Engineer: How does a nanobody grip a mostly helical surface where greasy side chains, which favor burial, lie among acidic and polar ones, which need water or a partner? The target is a carrier domain-containing protein from Actinomycetes.

Target sequence: MENVTSVLDATLRAKIKSLVCEALRAEPGTVTLTSHFVDDHAADSLQFIDVLTSIERECDVLIDPQEMSRMTTLGGIYAVVAEAR

Starting nanobody: QVQLVESGGGLVQAGGSLKVSCAASGRTSSILAMAWFRQAPGKEREFVSGILWNVISEYADSVKGRFTISRDNTKNTVSLQMDSLKPEDTAVYYCAASTLRYFSLPRRESYNYWGQGTQVTVSS

Modelled complex:
Amino acid sequence: MENVTSVLDATLRAKIKSLVCEALRAEPGTVTLTSHFVDDHAADSLQFIDVLTSIERECDVLIDPQEMSRMTTLGGIYAVVAEAR
Amino acid sequence: QVQLVESGGGLVQAGGSLKVSCAASGRTSSILAMAWFRQAPGKEREFVSGILWNVISEYADSVKGRFTISRDNTKNTVSLQMDSLKPEDTAVYYCAASTLRYFSLPRRESYNYWGQGTQVTVSS
Repeated sequence: MENVTSVLDATLRAKIKSLVCEALRAEPGTVTLTSHFVDDHAADSLQFIDVLTSIERECDVLIDPQEMSRMTTLGGIYAVVAEAR
Repeated sequence: QVQLVESGGGLVQAGGSLKVSCAASGRTSSILAMAWFRQAPGKEREFVSGILWNVISEYADSVKGRFTISRDNTKNTVSLQMDSLKPEDTAVYYCAASTLRYFSLPRRESYNYWGQGTQVTVSS
């Protein structure tokens, strides 16, 4: 059985990772499925909002603000985007 | 479409503590951020503390370590616990909320909904 993360194809996952790394000014090798944007990458409120808006724009999805608590890791973003599609 | 109502203000002695609360009603699911600003007589309204959903909190330097912001998303409330109060903390405290997608927590222009304020007075 596939989980929610496996619903996103590899191309979309790579695009999302690229957007996250750009917003956080983080090296791609340091951003993992579980690394925490705030604790591990020192994201401030502006960078976190930039992640949200970049994902909505580039993936053509509308993300419910209540999902923001789940969007503190790359894996969480994958799950939220898969559910929003 | 969002209404904000503050409560909990009052008179307190220097060194004391006070908690102010803000209840949001209306279309609260669209609120990305909530914050506290304050305004003393003859001064500009200044940022005190803000919280982005329940993920990131920010504080003005003058209150850092003394004030704690918290947000209860199930009750649509934001609270500010104020410890070690000083006379210079005397002000009207305003609750603010943002439904905007582009904003910065300390920036007043980021907030499109405002409460009527609650008075906090710290006596020496």

Analyst: All structures and outcomes here are computed, with no experimental check. Numbering runs sequentially along each chain rather than by an antibody scheme. Each round's changes are made to the incumbent, the best binder so far, and judged against it.

Engineer: Should I expect Leu32→Val/Phe103→Tyr, in CDR1 and CDR3, to alter binding?

Analyst: Yes, for the worse, by prediction. Leu32 rests on target Pro65 and Phe103 on target Ile49, but the variant finds no reliable pose. Lost reach or an added hydroxyl could be responsible.

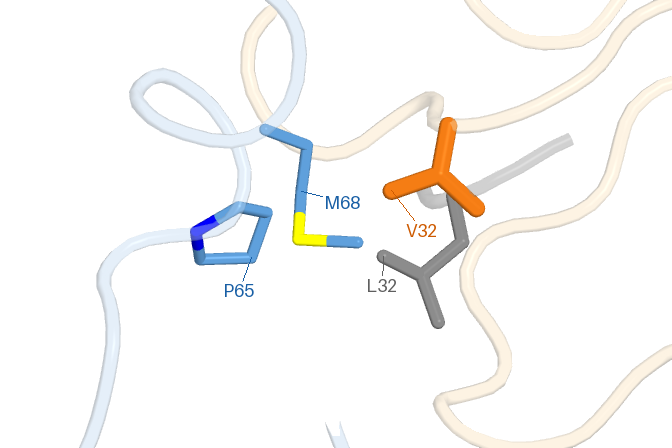
Leu32→Val near target Pro65 and Met68, with the old side chain gray, the new orange and target residues blue. Only one of the repeated predictions is pictured each time, with dashes for its possible hydrogen bonds; the text follows the consensus of the predictions, so the two can differ.

Engineer: Is Phe103→Leu alone worth synthesizing for tighter binding?

Analyst: Likely so: it is predicted to bind better and becomes the incumbent. Leucine keeps the contact with target Ile49, while binder Tyr102 shifts from target Thr53 to Leu46. A smaller hydrophobe may let the loop settle more snugly.

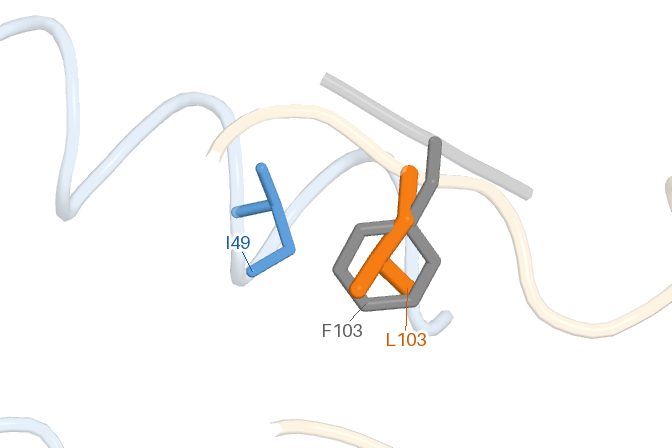
Phe103→Leu beside target Ile49.

Engineer: Would Glu58→Lys, in CDR2, help engagement?

Analyst: No, it is expected to hinder it severely. Glu58 hydrogen-bonds to both the side chain and backbone of target Ser45. Lysine cannot accept those bonds, which may explain why no credible pose emerges.

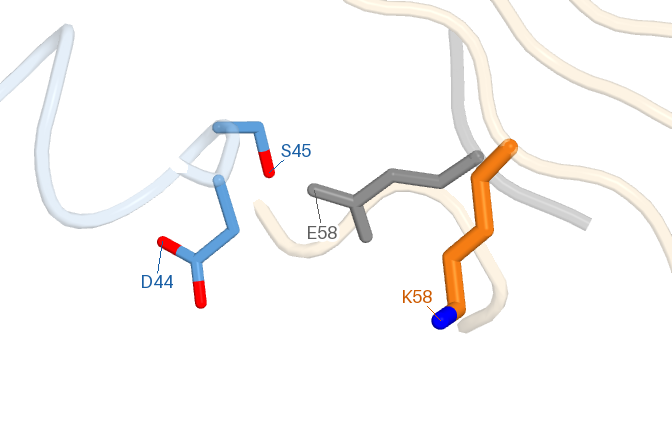
Glu58→Lys near target Asp44 and Ser45.

Engineer: Does Glu58→Asp leave binding intact?

Analyst: No, predicted binding is far worse, again without a dependable pose. Aspartate keeps the charge but is one carbon shorter, so reaching target Ser45 seems to take both a hydrogen-bond acceptor and glutamate's length.

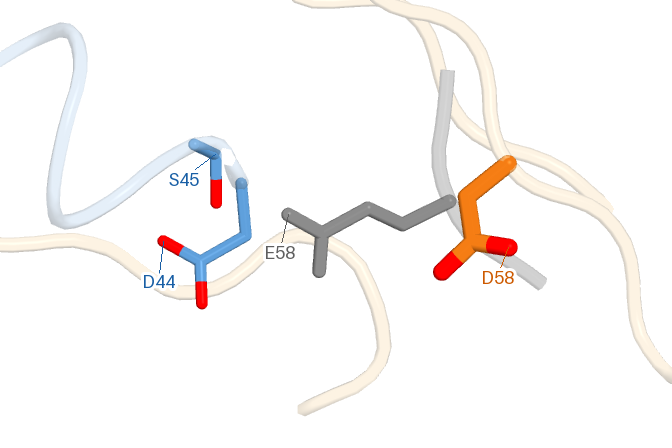
Glu58→Asp near target Asp44 and Ser45.

Engineer: Is Ser29→Pro, in CDR1, worth making?

Analyst: Probably; predicted binding improves, so it carries forward. Serine grazes target Pro65, and proline makes no lasting contact. However, binder Ser30 now meets that Pro65, and binder Asn54 hydrogen-bonds to target Ser69 as binder Val55 leaves it. The benefit may come indirectly, through loop shape.

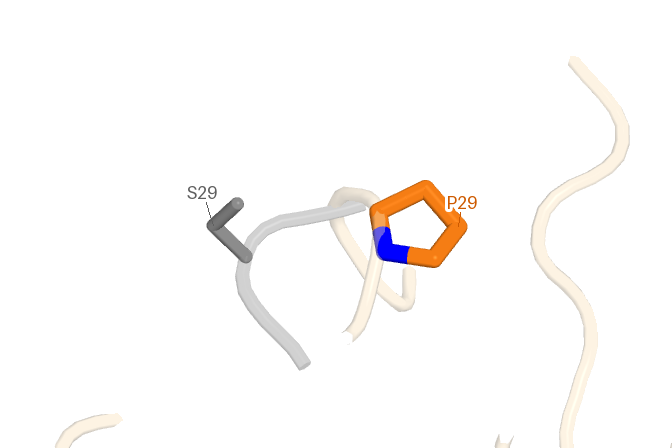
Ser29→Pro, with the old binder laid onto the new pose and no target residue close enough to draw.

Engineer: Would Ser104→His/Pro106→Tyr, in CDR3, help engagement?

Analyst: No, the pair is predicted to hinder it. Both original residues only brush the target near Ser45. Histidine packs against target Leu46, while tyrosine finds no steady partner. Despite gains in CDR2, binder Tyr102 loses target Leu46 and Ile49, suggesting that the extra bulk displaces it.

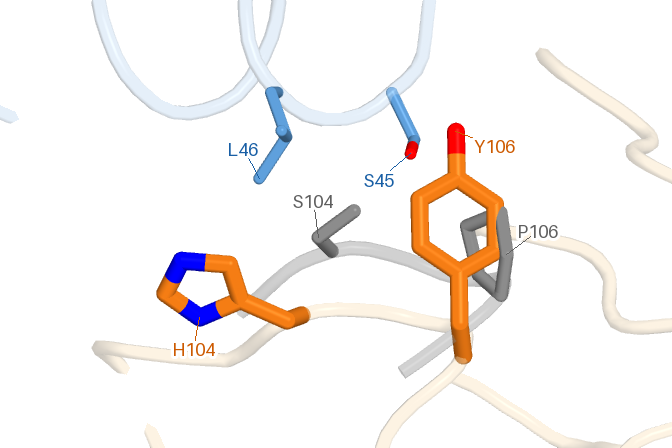
Ser104→His/Pro106→Tyr near target Ser45 and Leu46.

Engineer: Should I expect Tyr102→Ser to affect binding?

Analyst: Yes, the prediction worsens. The tyrosine lies against target Leu46 and Ile49 and hydrogen-bonds to target Asp50. Serine only skims Ile49, and CDR1 loses contacts too. A hydroxyl apparently needs the ring's reach and hydrophobic surface here.

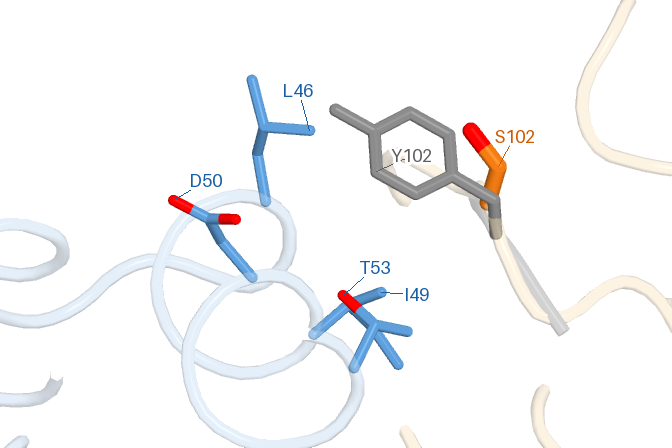
Tyr102→Ser near target Leu46, Ile49, Asp50 and Thr53.

Engineer: Does Ser30→Arg, in CDR1, merit synthesis?

Analyst: No, it is predicted to bind worse. Arginine keeps serine's contact with target Pro65 and adds target Gln66, so the contacts don't explain the decline.

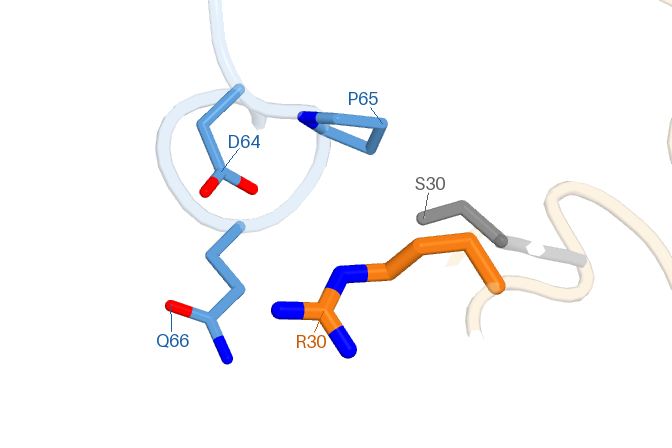
Ser30→Arg near target Asp64, Pro65 and Gln66.

Engineer: Would Leu103→Arg help the binder engage?

Analyst: No, engagement is expected to suffer. Leucine's packing on target Ile49 dwindles to a light touch, and CDR1 and CDR2 also shed contacts. A charged side chain probably makes a poor cover for this greasy spot.

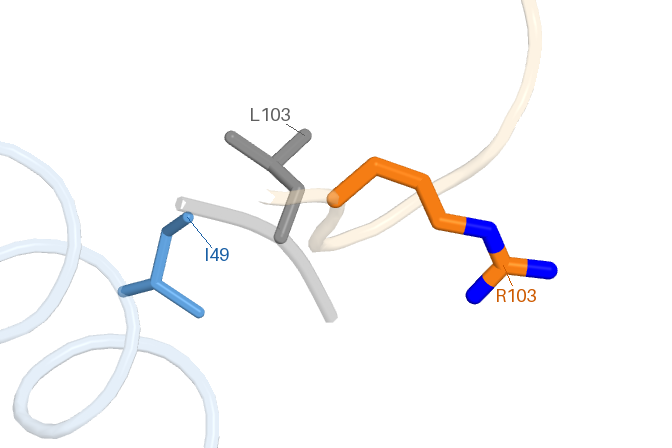
Leu103→Arg beside target Ile49.

Engineer: Does Trp53→Tyr/Tyr102→Arg/Leu103→Ile, spanning CDR2 and CDR3, preserve binding?

Analyst: No, the prediction is far worse, with no trustworthy pose. Trp53 covers target Pro65, Gln66 and Met68, while the other two cover target Ile49 and its surroundings. Both patches are disturbed together, so no single change takes the blame.

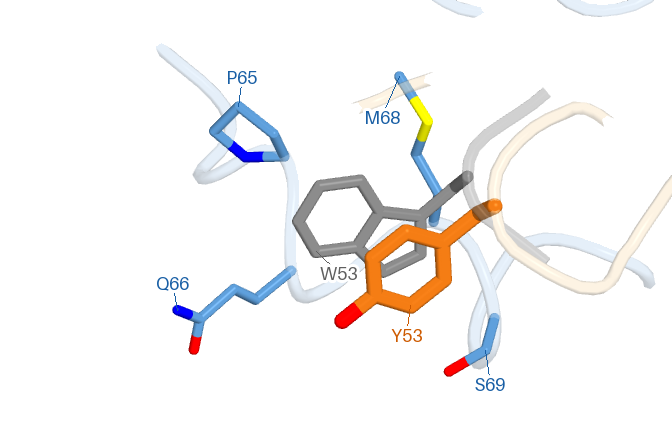
Trp53→Tyr near target Pro65, Gln66, Met68 and Ser69.

Engineer: Is Leu52→Met/Asn54→His, in CDR2, worth synthesizing?

Analyst: No, its modelled binding is much worse, and its placement is uncertain. Binder Leu52 nestles among target Ser45, Phe48, Ile49 and Met68, and Asn54 hydrogen-bonds to target Ser69. Flexible methionine may fit less well, or histidine may be too bulky.

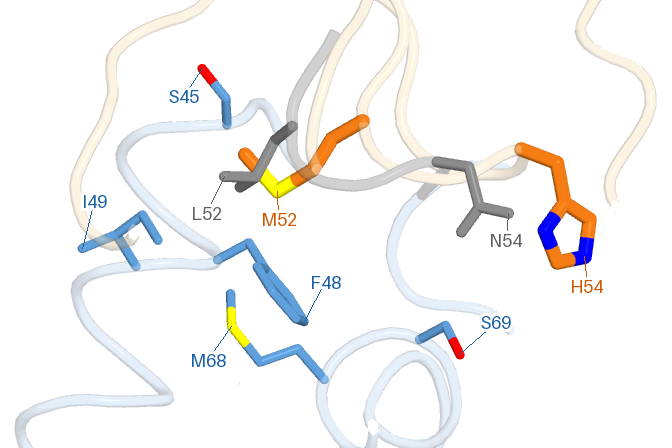
Leu52→Met/Asn54→His near target Phe48, Ile49, Met68 and Ser69.

Engineer: Would Ser104→Gly aid engagement?

Analyst: No, it is expected to weaken it. Either residue only brushes target Ser45 and Leu46, but binder Tyr102 loses Leu46, and binder Val55 trades target Phe48 and Thr72 for Ser69. Glycine may loosen the loop and shift the pose.

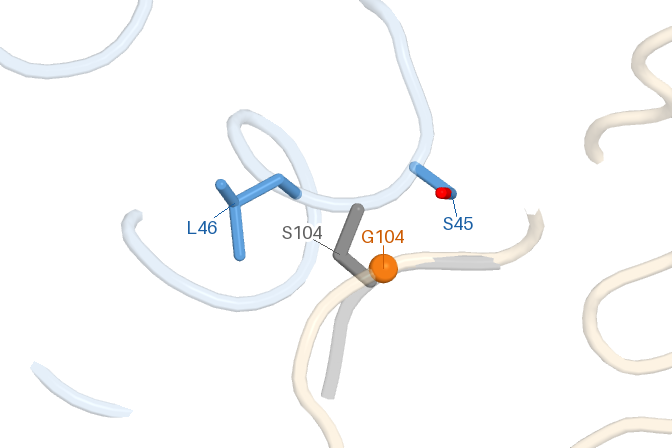
Ser104→Gly near target Ser45 and Leu46.

Engineer: Should I expect Asn54→Asp/Ile56→Leu, in CDR2, to alter binding?

Analyst: Yes, for the better, by prediction, giving a new incumbent. Aspartate keeps the hydrogen bond to target Ser69. Leucine holds target Val38, Asp44 and Ser45 but gives up Phe48. These contacts reveal neither why the pair helps nor which change matters.

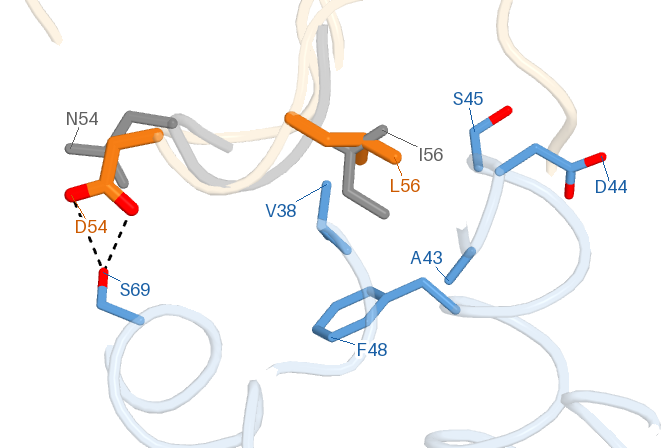
Asn54→Asp/Ile56→Leu near target Val38, Asp44, Ser45, Phe48 and Ser69.

Engineer: Is Leu52→Tyr/Trp53→Ser/Asp54→Ser worth making?

Analyst: No, it is predicted to bind far worse, with no convincing pose. The original trio meets target Phe48, Ile49, Gln66, Met68 and Ser69. Tyrosine may crowd leucine's hydrophobic niche, though the two serines could also contribute.

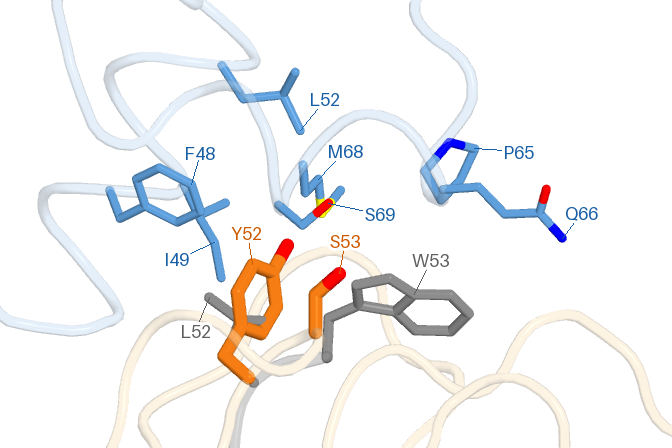
Binder Leu52→Tyr/Trp53→Ser near target Phe48, Ile49, Gln66 and Met68.

Engineer: Would Pro29→Ser/Leu32→Met/Trp53→Asn help engagement?

Analyst: Yes, by prediction it should, and all three carry forward. The restored Ser29 lightly touches target Asp64, Pro65 and Gln66. Methionine keeps leucine's packing on target Pro65 and Met68. Asparagine swaps tryptophan's contacts with target Gln66 and Met68 for a hydrogen bond to the Pro65 backbone, while binder Asp54 loses its bond to target Ser69. The new bond may help, but the credit is shared.

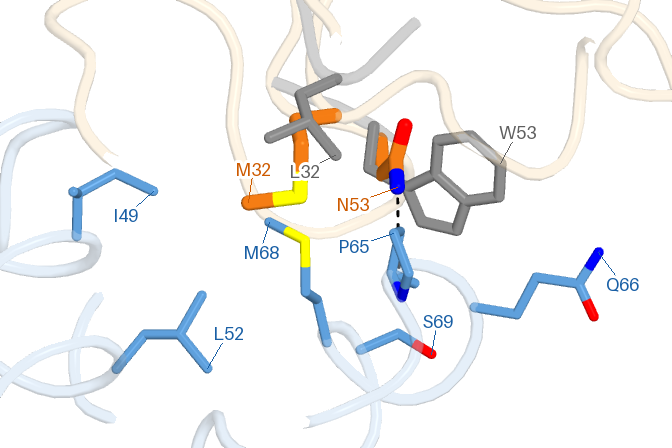
Leu32→Met/Trp53→Asn near target Pro65, Gln66, Met68 and Ser69.

Engineer: Does Ile31→Leu, in CDR1, leave binding intact?

Analyst: Yes, predicted binding is about the same, so the incumbent stays. Both isomers scarcely reach target Pro65, which may explain the tolerance, although binder Leu52 slips off target Ser45.

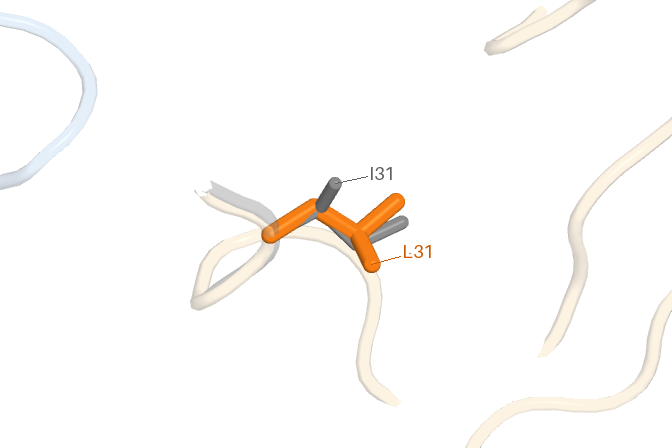
Ile31→Leu, with no target residue close enough to draw.

Engineer: Is Asp54→Ile worth synthesizing?

Analyst: No, its computed binding is weaker. Isoleucine packs against target Ser69, which aspartate only grazes, and binder Asn53 gains target Met68. Those gains don't explain the decline; perhaps this position prefers a small polar residue.

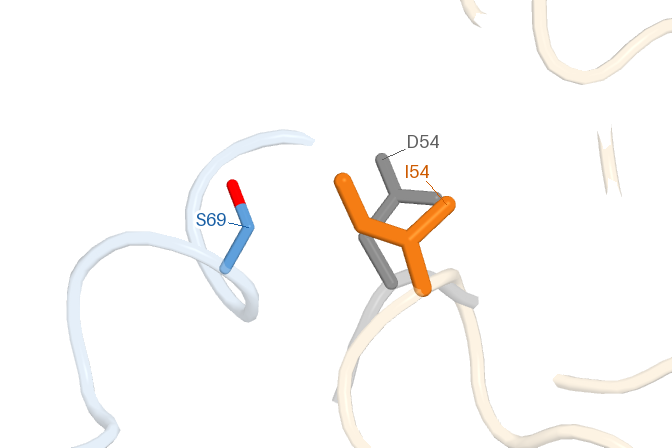
Asp54→Ile beside target Ser69.

Engineer: Which design comes out best overall?

Analyst: The one carrying Leu32→Met/Trp53→Asn/Asn54→Asp/Ile56→Leu/Phe103→Leu. It is predicted to bind far better than the start, with a confidently modelled interface.

Final sequence: QVQLVESGGGLVQAGGSLKVSCAASGRTSSIMAMAWFRQAPGKEREFVSGILNDVLSEYADSVKGRFTISRDNTKNTVSLQMDSLKPEDTAVYYCAASTLRYLSLPRRESYNYWGQGTQVTVSS

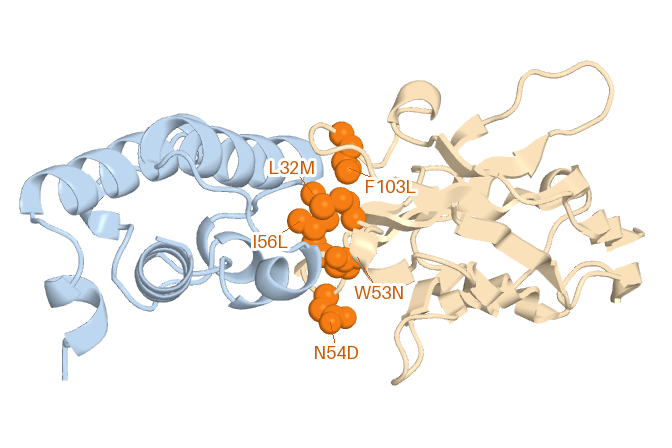
The whole final complex, with the target pale blue, the binder pale orange and side chains that differ from the start as orange spheres.

Engineer: What does this target want from a binder?

Analyst: The predictions favor hydrophobic cover for target Leu46, Phe48, Ile49, Pro65 and Met68, supplied by binder Met32, Leu52, Val55, Tyr102 and Leu103, with binder Leu56 against target Val38. Leucine does better than phenylalanine or arginine at 103, and tyrosine better than serine at 102.

They also favor well-placed polar partners. Binder Glu58 reaches target Ser45 and outperforms lysine and aspartate, despite the like charge of target Asp44 nearby. The backbone of binder Leu105 also bonds to that serine, and binder Asn53 to the target's Pro65 backbone. Binder Arg101, never varied, forms a salt bridge with target Glu56 and a hydrogen bond to the target's Ile63 backbone.

On the binder, the predictions argue against shortening or reversing the charge at 58, and against arginine at 30, isoleucine at 54 and glycine at 104. Replacing Leu52 also looks risky, though it only changes alongside other residues. Extra contact alone is no guarantee of a better prediction.